The target is a DUF6314 domain-containing protein from the Alteromonas/Salinimonas group, possibly just one domain of it: MPGLKDFAGAWRLNRTIVQRNGETFVFEGAANFTWHEQRLKYKEVGLVMAPNGKKLPAERTYFWQAGSGGQIDVLFDDNRYFHSFSSLVPHAEHLCGKDDYKVDYVFRRWPIWESEWQVTGPRKDYAMRSRYEPD

The starting binder is an antibody Fv with a heavy and a light chain: VH: EVQLVQSGAEVKKPGESLRISCKGSGYTNRYYFDTWVRQMPGKGLEWMGRIFPGDSDTNYSPSFQGHVTISADKSISTAYLQWSSLKASDTAMYYCARIDTKKNRGMYYWGQGTLVTVSS VL: DIQMTQSPSSLSASVGDRVTITCRASQSIDYDLNWYQQKPGKAPKLLIYAADDLESGVPSRFSGSGSGTDFTLTISSLQPEDFATYYCQQDPDARSRTFGQGTKVEIK

Folding the sequences together gives this model.
Amino acid sequence: MPGLKDFAGAWRLNRTIVQRNGETFVFEGAANFTWHEQRLKYKEVGLVMAPNGKKLPAERTYFWQAGSGGQIDVLFDDNRYFHSFSSLVPHAEHLCGKDDYKVDYVFRRWPIWESEWQVTGPRKDYAMRSRYEPD
Amino acid sequence: EVQLVQSGAEVKKPGESLRISCKGSGYTNRYYFDTWVRQMPGKGLEWMGRIFPGDSDTNYSPSFQGHVTISADKSISTAYLQWSSLKASDTAMYYCARIDTKKNRGMYYWGQGTLVTVSS
Amino acid sequence: DIQMTQSPSSLSASVGDRVTITCRASQSIDYDLNWYQQKPGKAPKLLIYAADDLESGVPSRFSGSGSGTDFTLTISSLQPEDFATYYCQQDPDARSRTFGQGTKVEIK
């Protein structure tokens, strides 16, 4: 079962994003966890392919750090709290303004792992599945 | 219960330095920002800046950049607002407020205010 | 920077009146708007967050509405304790943290 340190390094990242209307976006890229003092900076960079075949660059940054009770705390890049999880409780929910973010992590095939997101709000309604493989 | 207690009122002369404080108690979450808000006599509220005590990351309103210093000591749940050289125009009420980023409630916790008077 | 413009700057009203205060952002801020009440000599108090979510313990006569650039605070039946100054603010978790200029609600 992975702990914070086990995520460090480079990962190949493949993602499918399905909107409420059925439109499907595909992302291919890389995720890197690099040490910044006592926490990991998560950076993903890649290309999103829209349903019309157009490719758009995309990137996202988070911080992952040790929380209480052996859990991992995830922060946005401006240090706002996002969510916490552990191998024993690999799911979380966060309300950000009007948007509800639910995540399930899947570690049973470590070092291949997945995250499954459900995001709903006034202008958001999508499901997202990400697969991470060691690079 | 969460409380923010600010240091007492100050009477200073132009050119003097000053540091005022805001101490939190009853707070169990480390994912918070401490913010400072100025209110000049008879005027509205002005956001001055914030600090994340976890890594001391600090952001200032452009109007206050370079004029004040915001700092924190997370070990005692205390934020500070500091001037190296006060001006008469710094006469105001100064509030601290704490943002709990888990609750997503904006500036929910407020200190009682610290009146700073700067006069010759 | 996003500018927050409140109107009116002041108003006079009687107990029982319906009071409406508006706040306009210079750019869209989605639902990222808070409303605060401040009485003389006291710290501000959060009333409404995320444009229309009422904070715990705030009377139901207070309501918020709007999204994007135009927001409204409504007091359905003004009470004696509601005479105060009201401020809007873009959510301080967002990029801009500017307060509106304030709206003073006075007894008629």

Binder residues are called heavy or light, and all others belong to the target. Numbering runs sequentially along each chain and follows no antibody scheme. Every structure and binding outcome here is computed, not measured.

The site centres on a target loop running from Asp77 to Tyr81, beside strands that carry Arg39, Gln65, Ala66, Asp73 and Leu75. Heavy Tyr31 lies against Asp73, Leu75 and Tyr81, while heavy Phe33 and heavy Thr101 meet Arg80. The light chain reaches two further loops, pairing aspartates with Lys98 and Arg123.

Is heavy T101N with light D30F affinity-enhancing, affinity-reducing or affinity-neutral? It is predicted to be strongly affinity-reducing. Heavy Thr101 rests on Arg80 and hydrogen-bonds to the Tyr81 backbone, and light Asp30 forms a salt bridge with Arg123. The variant has no reliable bound structure. Phenylalanine cannot keep that salt bridge and asparagine lacks threonine's methyl group, so either swap could be responsible.

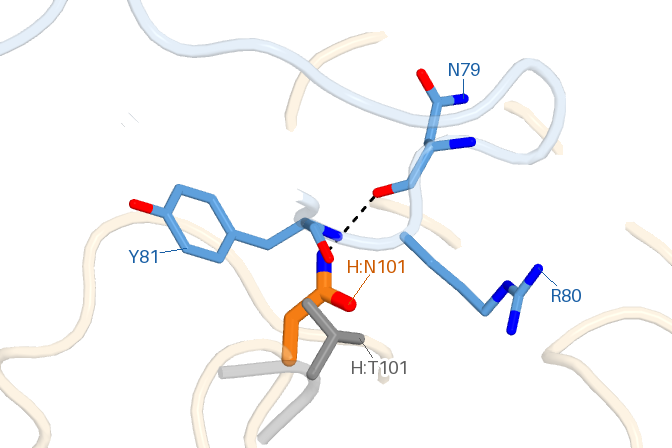
Heavy T101N beside target Asn79, Arg80 and Tyr81, with the old side chain in gray, the new one in orange and target residues in blue. Here and below, any dashes link polar atoms that lie close in one sampled model; the discussion ignores those that don't recur across predictions.

What does heavy D55N do to complex formation? Complex formation is predicted to be favoured. Heavy Asp55 has a salt bridge to Arg39 and a hydrogen bond to Asn79, whereas the asparagine only grazes both. The contacts do not explain the gain, though a neutral amide may cost less to draw out of water. The swap is carried forward.

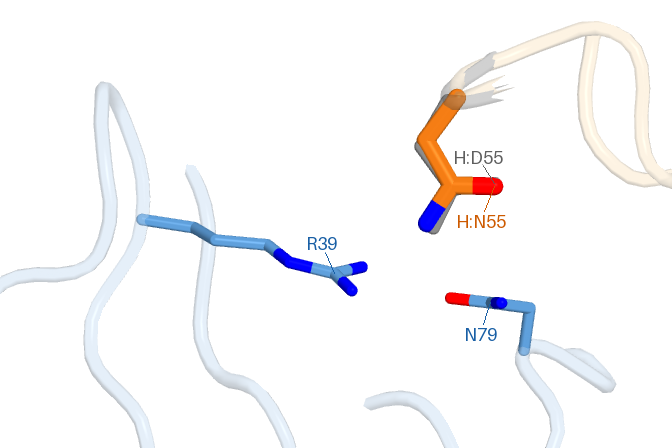
Heavy D55N with target Arg39 and Asn79.

True or false: would heavy F33M boost affinity? False; predicted affinity drops sharply. The ring of heavy Phe33 lies against Arg80, but methionine finds no lasting contact. Heavy Phe52 picks up Asp78, while light Asp93 loses a salt bridge to Arg80. A flat ring probably supports the arginine better than a flexible chain does.

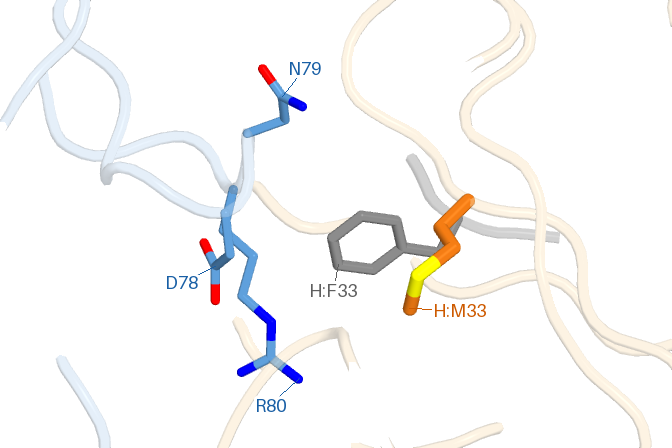
Heavy F33M with target Asp78, Asn79 and Arg80.

What follows from light A50L/A94P for target engagement? Essentially no change is predicted. Light Leu50 keeps the backbone hydrogen bond to Lys98, which needs no particular side chain, and trades packing against Lys98 for Gly97. Light Pro94 just brushes Asp78, where alanine had no stable contact. Neither swap is kept.

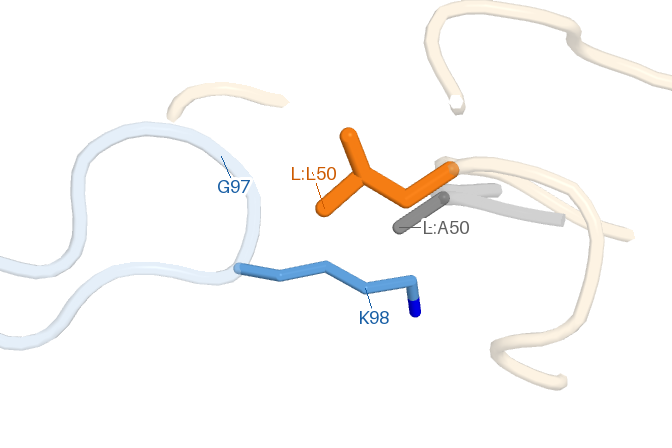
Light A50L with target Gly97 and Lys98.

A quick check on heavy N55G with light D52L: gain, loss or wash? A large predicted loss. Heavy Asn55 makes only glancing contacts, but light Asp52 forms a salt bridge with Lys98 that leucine cannot replace. That is a plausible cause, although glycine may also loosen its heavy-chain loop. The variant cannot be placed on the target with confidence.

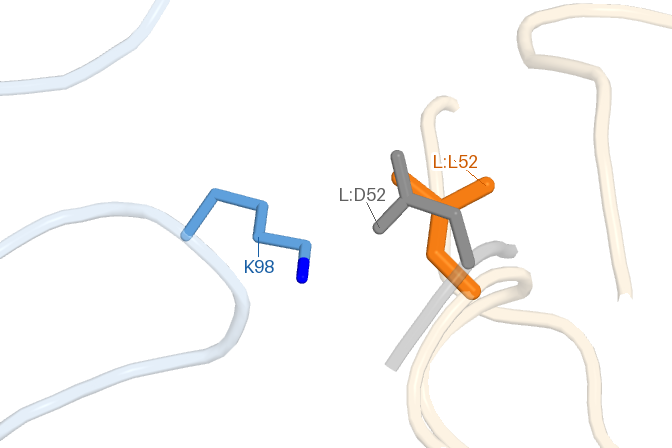
Light D52L with target Lys98.

Does heavy Y31V with light D53N enhance affinity, reduce it or leave it alone? It greatly reduces predicted affinity. Heavy Tyr31 hydrogen-bonds to Gln65 and Asp73 and presses against Asp73, Leu75 and Tyr81, while light Asp53 supplies a second salt bridge to Lys98. Valine lacks the ring and hydroxyl, and asparagine lacks the charge. No dependable complex emerges, and the two effects cannot be separated.

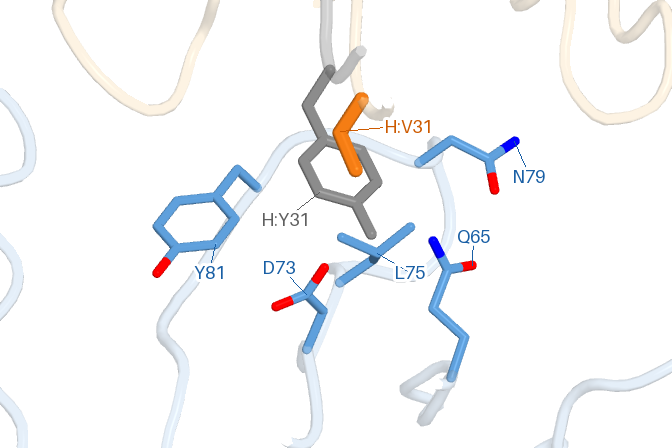
Heavy Y31V with target Gln65, Asp73, Leu75, Asn79 and Tyr81.

How does complex formation respond to heavy D57P? It is predicted to be strongly disfavoured. Heavy Asp57 only skims Asn79, and proline holds no contact, yet the effects spread. Heavy Asn55 and heavy Ser56 gain hydrogen bonds to Glu37 and Asn79 respectively, and light Ala50 loses its bond to Lys98. Proline's constrained backbone may reshape the loop and change how the whole Fv sits.

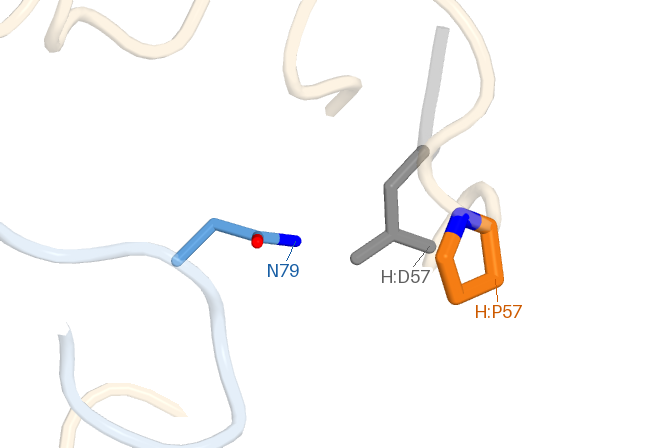
Heavy D57P with target Asn79.

Is it true that heavy Y31W/K102R would raise affinity? No; modelled affinity goes far down. Heavy Arg102 leans on Tyr81 just as lysine does. Heavy Trp31 keeps tyrosine's packing partners but loses the hydrogen bonds to Gln65 and Asp73, and neighbouring heavy Arg30 lets go of the Ala66 backbone. This suggests that the tyrosine hydroxyl matters, though the arginine swap may contribute.

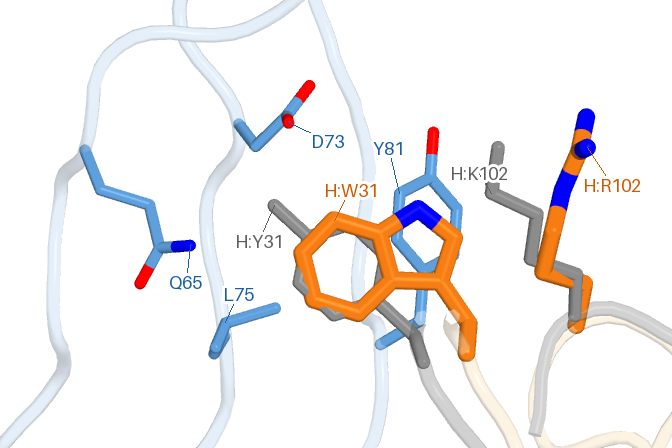
Heavy Y31W/K102R with target Gln65, Asp73, Leu75 and Tyr81.

What would heavy F33V mean for target engagement? Much weaker engagement is expected. Valine loses the contact that heavy Phe33 makes with Arg80. Heavy Phe52 now meets Arg80 and heavy Asn55 bonds to Asn79, without making up the difference. Taken with the methionine variant, this implies that a hydrophobic side chain is not enough without the ring's shape and reach.

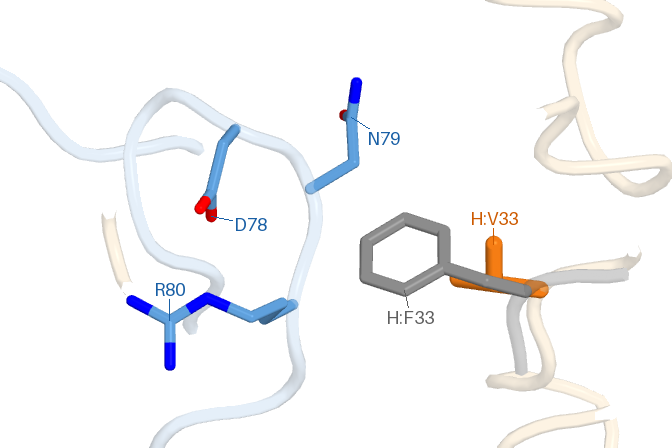
Heavy F33V with target Asp78, Asn79 and Arg80.

Is heavy K102W a gain, a loss or a wash? A large computed loss. Heavy Lys102 lies against Tyr81, and with tryptophan no convincing bound arrangement appears. Lysine can lay its slender chain along a ring while leaving its charge in water, and a bulky, rigid indole may not fit the same space.

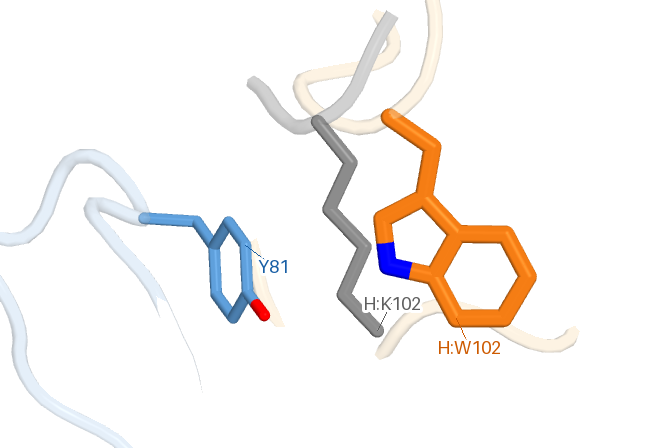
Heavy K102W with target Tyr81, the variant laid onto the earlier design's pose.

How would you categorise heavy G54E/N104D: enhancing, reducing or neutral? It is predicted to be affinity-enhancing. Neither original residue holds on to the target. Now heavy Glu54 grazes Gln65, and heavy Asp104 sits against Cys96 and hydrogen-bonds to the Gly97 backbone. Heavy Phe52 also gains Leu75, and light Ala94 engages Asp78 and Arg80, though light Asp93 loses its salt bridge to Arg80. The broader contact may explain the gain, and both swaps join heavy D55N in the best design so far.

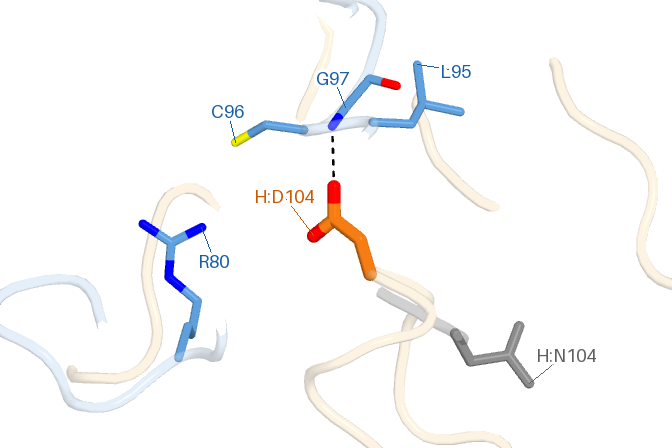
Heavy N104D with target Arg80, Leu95, Cys96 and Gly97, the old binder laid onto the new pose.

True or false: would heavy Y31W on its own boost affinity? False; computed affinity falls steeply. Heavy Tyr31 bonds to Asp73 and nestles against Asp73, Leu75 and Tyr81, but tryptophan keeps none of this. The binder shifts on the target, and heavy Arg30 loses its salt bridge to Asp73. With the swap isolated, the position appears to need tyrosine's size, its hydroxyl or both.

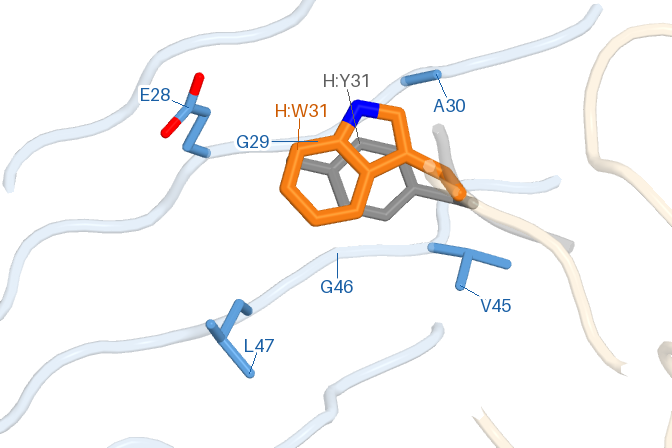
Heavy Y31W with target Glu28, Gly29, Ala30, Val45, Gly46 and Leu47, the old binder laid onto the new pose.

What is the outcome of heavy F33M/D104R for complex formation? It is predicted to be heavily disfavoured. Heavy Met33 gives up the ring's packing against Asn79 and Arg80, and heavy Arg104 keeps Cys96 but drops the bond to Gly97. Heavy Asn55 gains a bond to Asn79, while light Arg95 loses its hold on Asp77 and Asp78. Methionine is the likelier culprit, given how it fares alone.

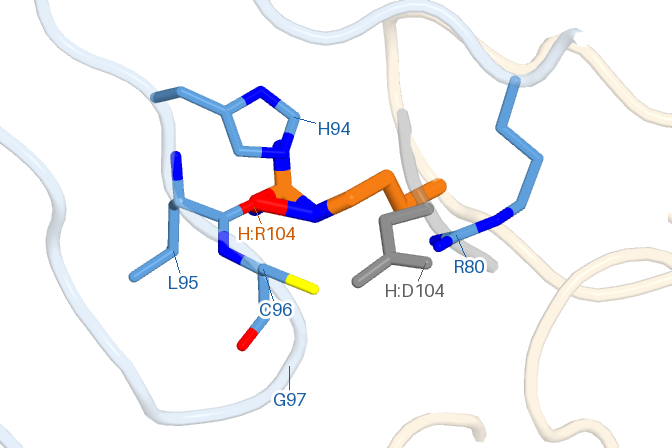
Heavy D104R with target Arg80, His94, Leu95, Cys96 and Gly97.

How does heavy T101D affect target engagement? The prediction is much weaker engagement. Aspartate loses both the threonine's contact with Arg80 and its hydrogen bond to the Tyr81 backbone. Bonds from heavy Arg30 to Asp73, heavy Asp104 to Gly97 and light Arg95 to Asp77 go too. An acid near an arginine looks attractive, but this spot seems to suit a small neutral side chain that can both pack and hydrogen-bond.

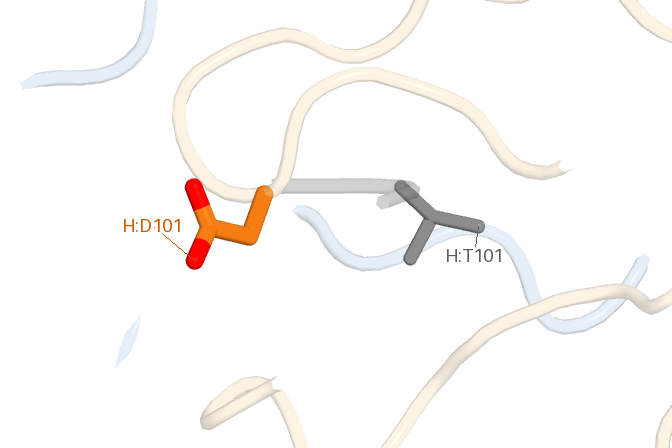
Heavy T101D, the old binder laid onto the new pose, with no target residue near enough to draw.

Gain, loss or wash for heavy D104R with light R97W? A predicted gain. Heavy Arg104 gives up the aspartate's contacts with Cys96 and Gly97, and light Trp97 only brushes Arg80, where light Arg97 had no lasting contact. Elsewhere, however, the backbones of light Asp91 and light Pro92 now hydrogen-bond to Arg80, and heavy Thr101 adds packing against Tyr81. Removing a positive charge from the light loop may let it close around Arg80, though neither swap is tested alone. Both are carried forward.

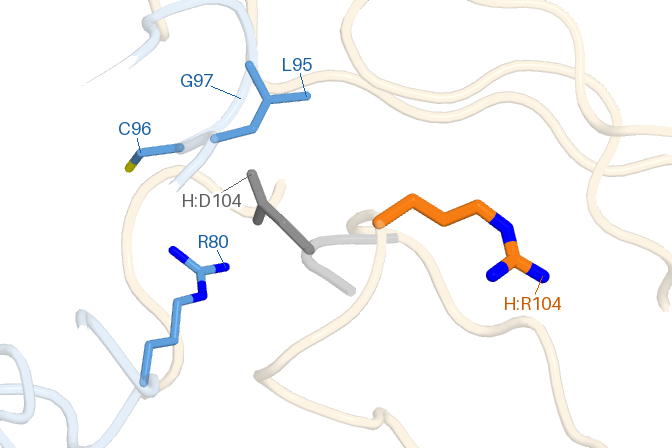
Heavy D104R with target Arg80, Leu95, Cys96 and Gly97.

Is heavy F33Y with light D93E enhancing, reducing or neutral for affinity? Strongly reducing, by prediction. Heavy Tyr33 keeps Asn79 and gains a hydrogen bond to the Asp78 backbone, but leaves Arg80. Light Glu93 merely skims Asp78, where light Asp93 sits close to that like charge. Meanwhile light Asp91 loses its bond to Arg80, and light Ala94 comes away from Asp78. Either the added hydroxyl or the longer acid may disturb the fit around this loop.

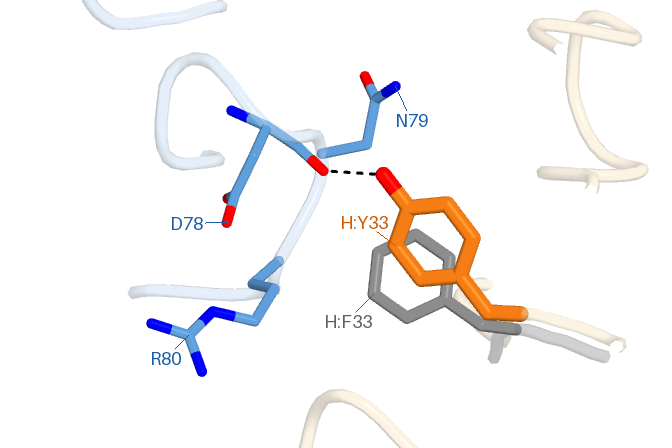
Heavy F33Y with target Asp78, Asn79 and Arg80.

What does light P92Y/A94E do to complex formation? Complex formation is predicted to be disfavoured. Light Tyr92 loses proline's backbone bond to Arg80. Light Glu94 keeps alanine's packing and adds a salt bridge to Arg80, but forfeits the backbone bond to Asp78 and puts a negative charge beside it. Heavy Arg50 comes close to the like-charged Arg80, and contacts from heavy Thr101 to Tyr81, light Ser67 to Arg123 and light Asp91 to Arg80 disappear. The new salt bridge apparently cannot repay these costs, and the pair is dropped.

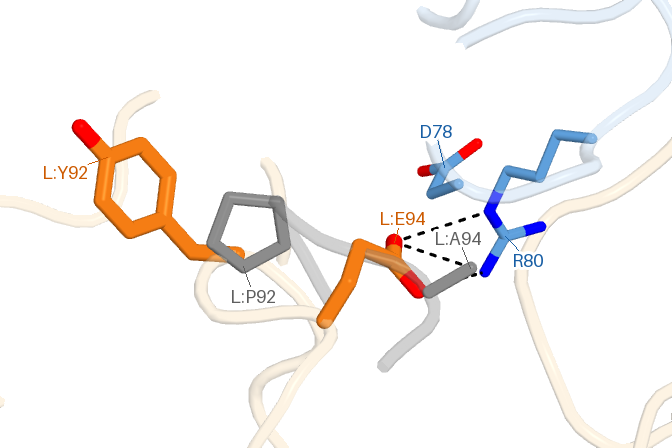
Light P92Y/A94E with target Asp78 and Arg80.

The best design overall carries heavy G54E/D55N/N104R and light R97W relative to the start, and is predicted to bind far better, with a confidently modelled interface: VH: EVQLVQSGAEVKKPGESLRISCKGSGYTNRYYFDTWVRQMPGKGLEWMGRIFPENSDTNYSPSFQGHVTISADKSISTAYLQWSSLKASDTAMYYCARIDTKKRRGMYYWGQGTLVTVSS VL: DIQMTQSPSSLSASVGDRVTITCRASQSIDYDLNWYQQKPGKAPKLLIYAADDLESGVPSRFSGSGSGTDFTLTISSLQPEDFATYYCQQDPDARSWTFGQGTKVEIK

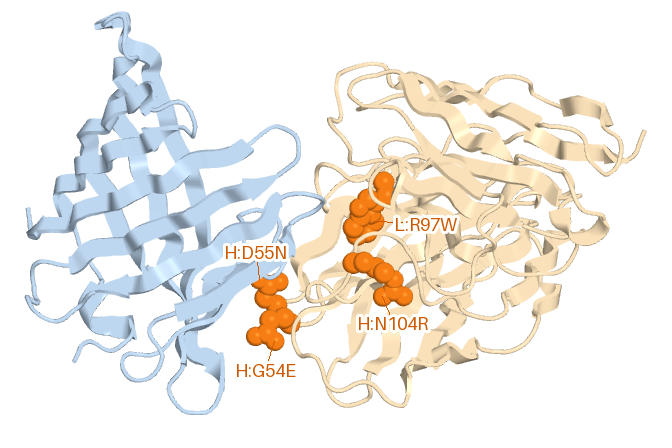
The whole final complex, with the target in pale blue, the binder in pale orange and side chains that differ from the start as orange spheres.

The predictions favour a binder that surrounds target Arg80 and Tyr81 with closely fitting side chains. They prefer tyrosine at heavy 31, to pack against Leu75 and Tyr81 while bonding to Gln65 and Asp73, and phenylalanine at heavy 33, against Asn79 and Arg80. They also prefer a small neutral threonine at heavy 101 and a slender lysine at heavy 102. Light Asp91, light Pro92 and light Ala94 hold Arg80 and Asp78 through backbone hydrogen bonds, so the shape of that loop probably matters.

Around this core, the favoured design keeps complementary charges: heavy Arg30 against Asp73, light Asp30 against Arg123, light Asp52 and light Asp53 against Lys98, and light Arg95 against Asp77, although none is tested alone. The predicted gains come from making heavy 55 a neutral amide and from paired swaps at positions with modest or no direct contact. The predictions argue against resizing the core aromatics, adding charge at heavy 101 or bulk at heavy 102, placing proline at heavy 57, and trading the backbone bonds around Arg80 for a new side-chain contact.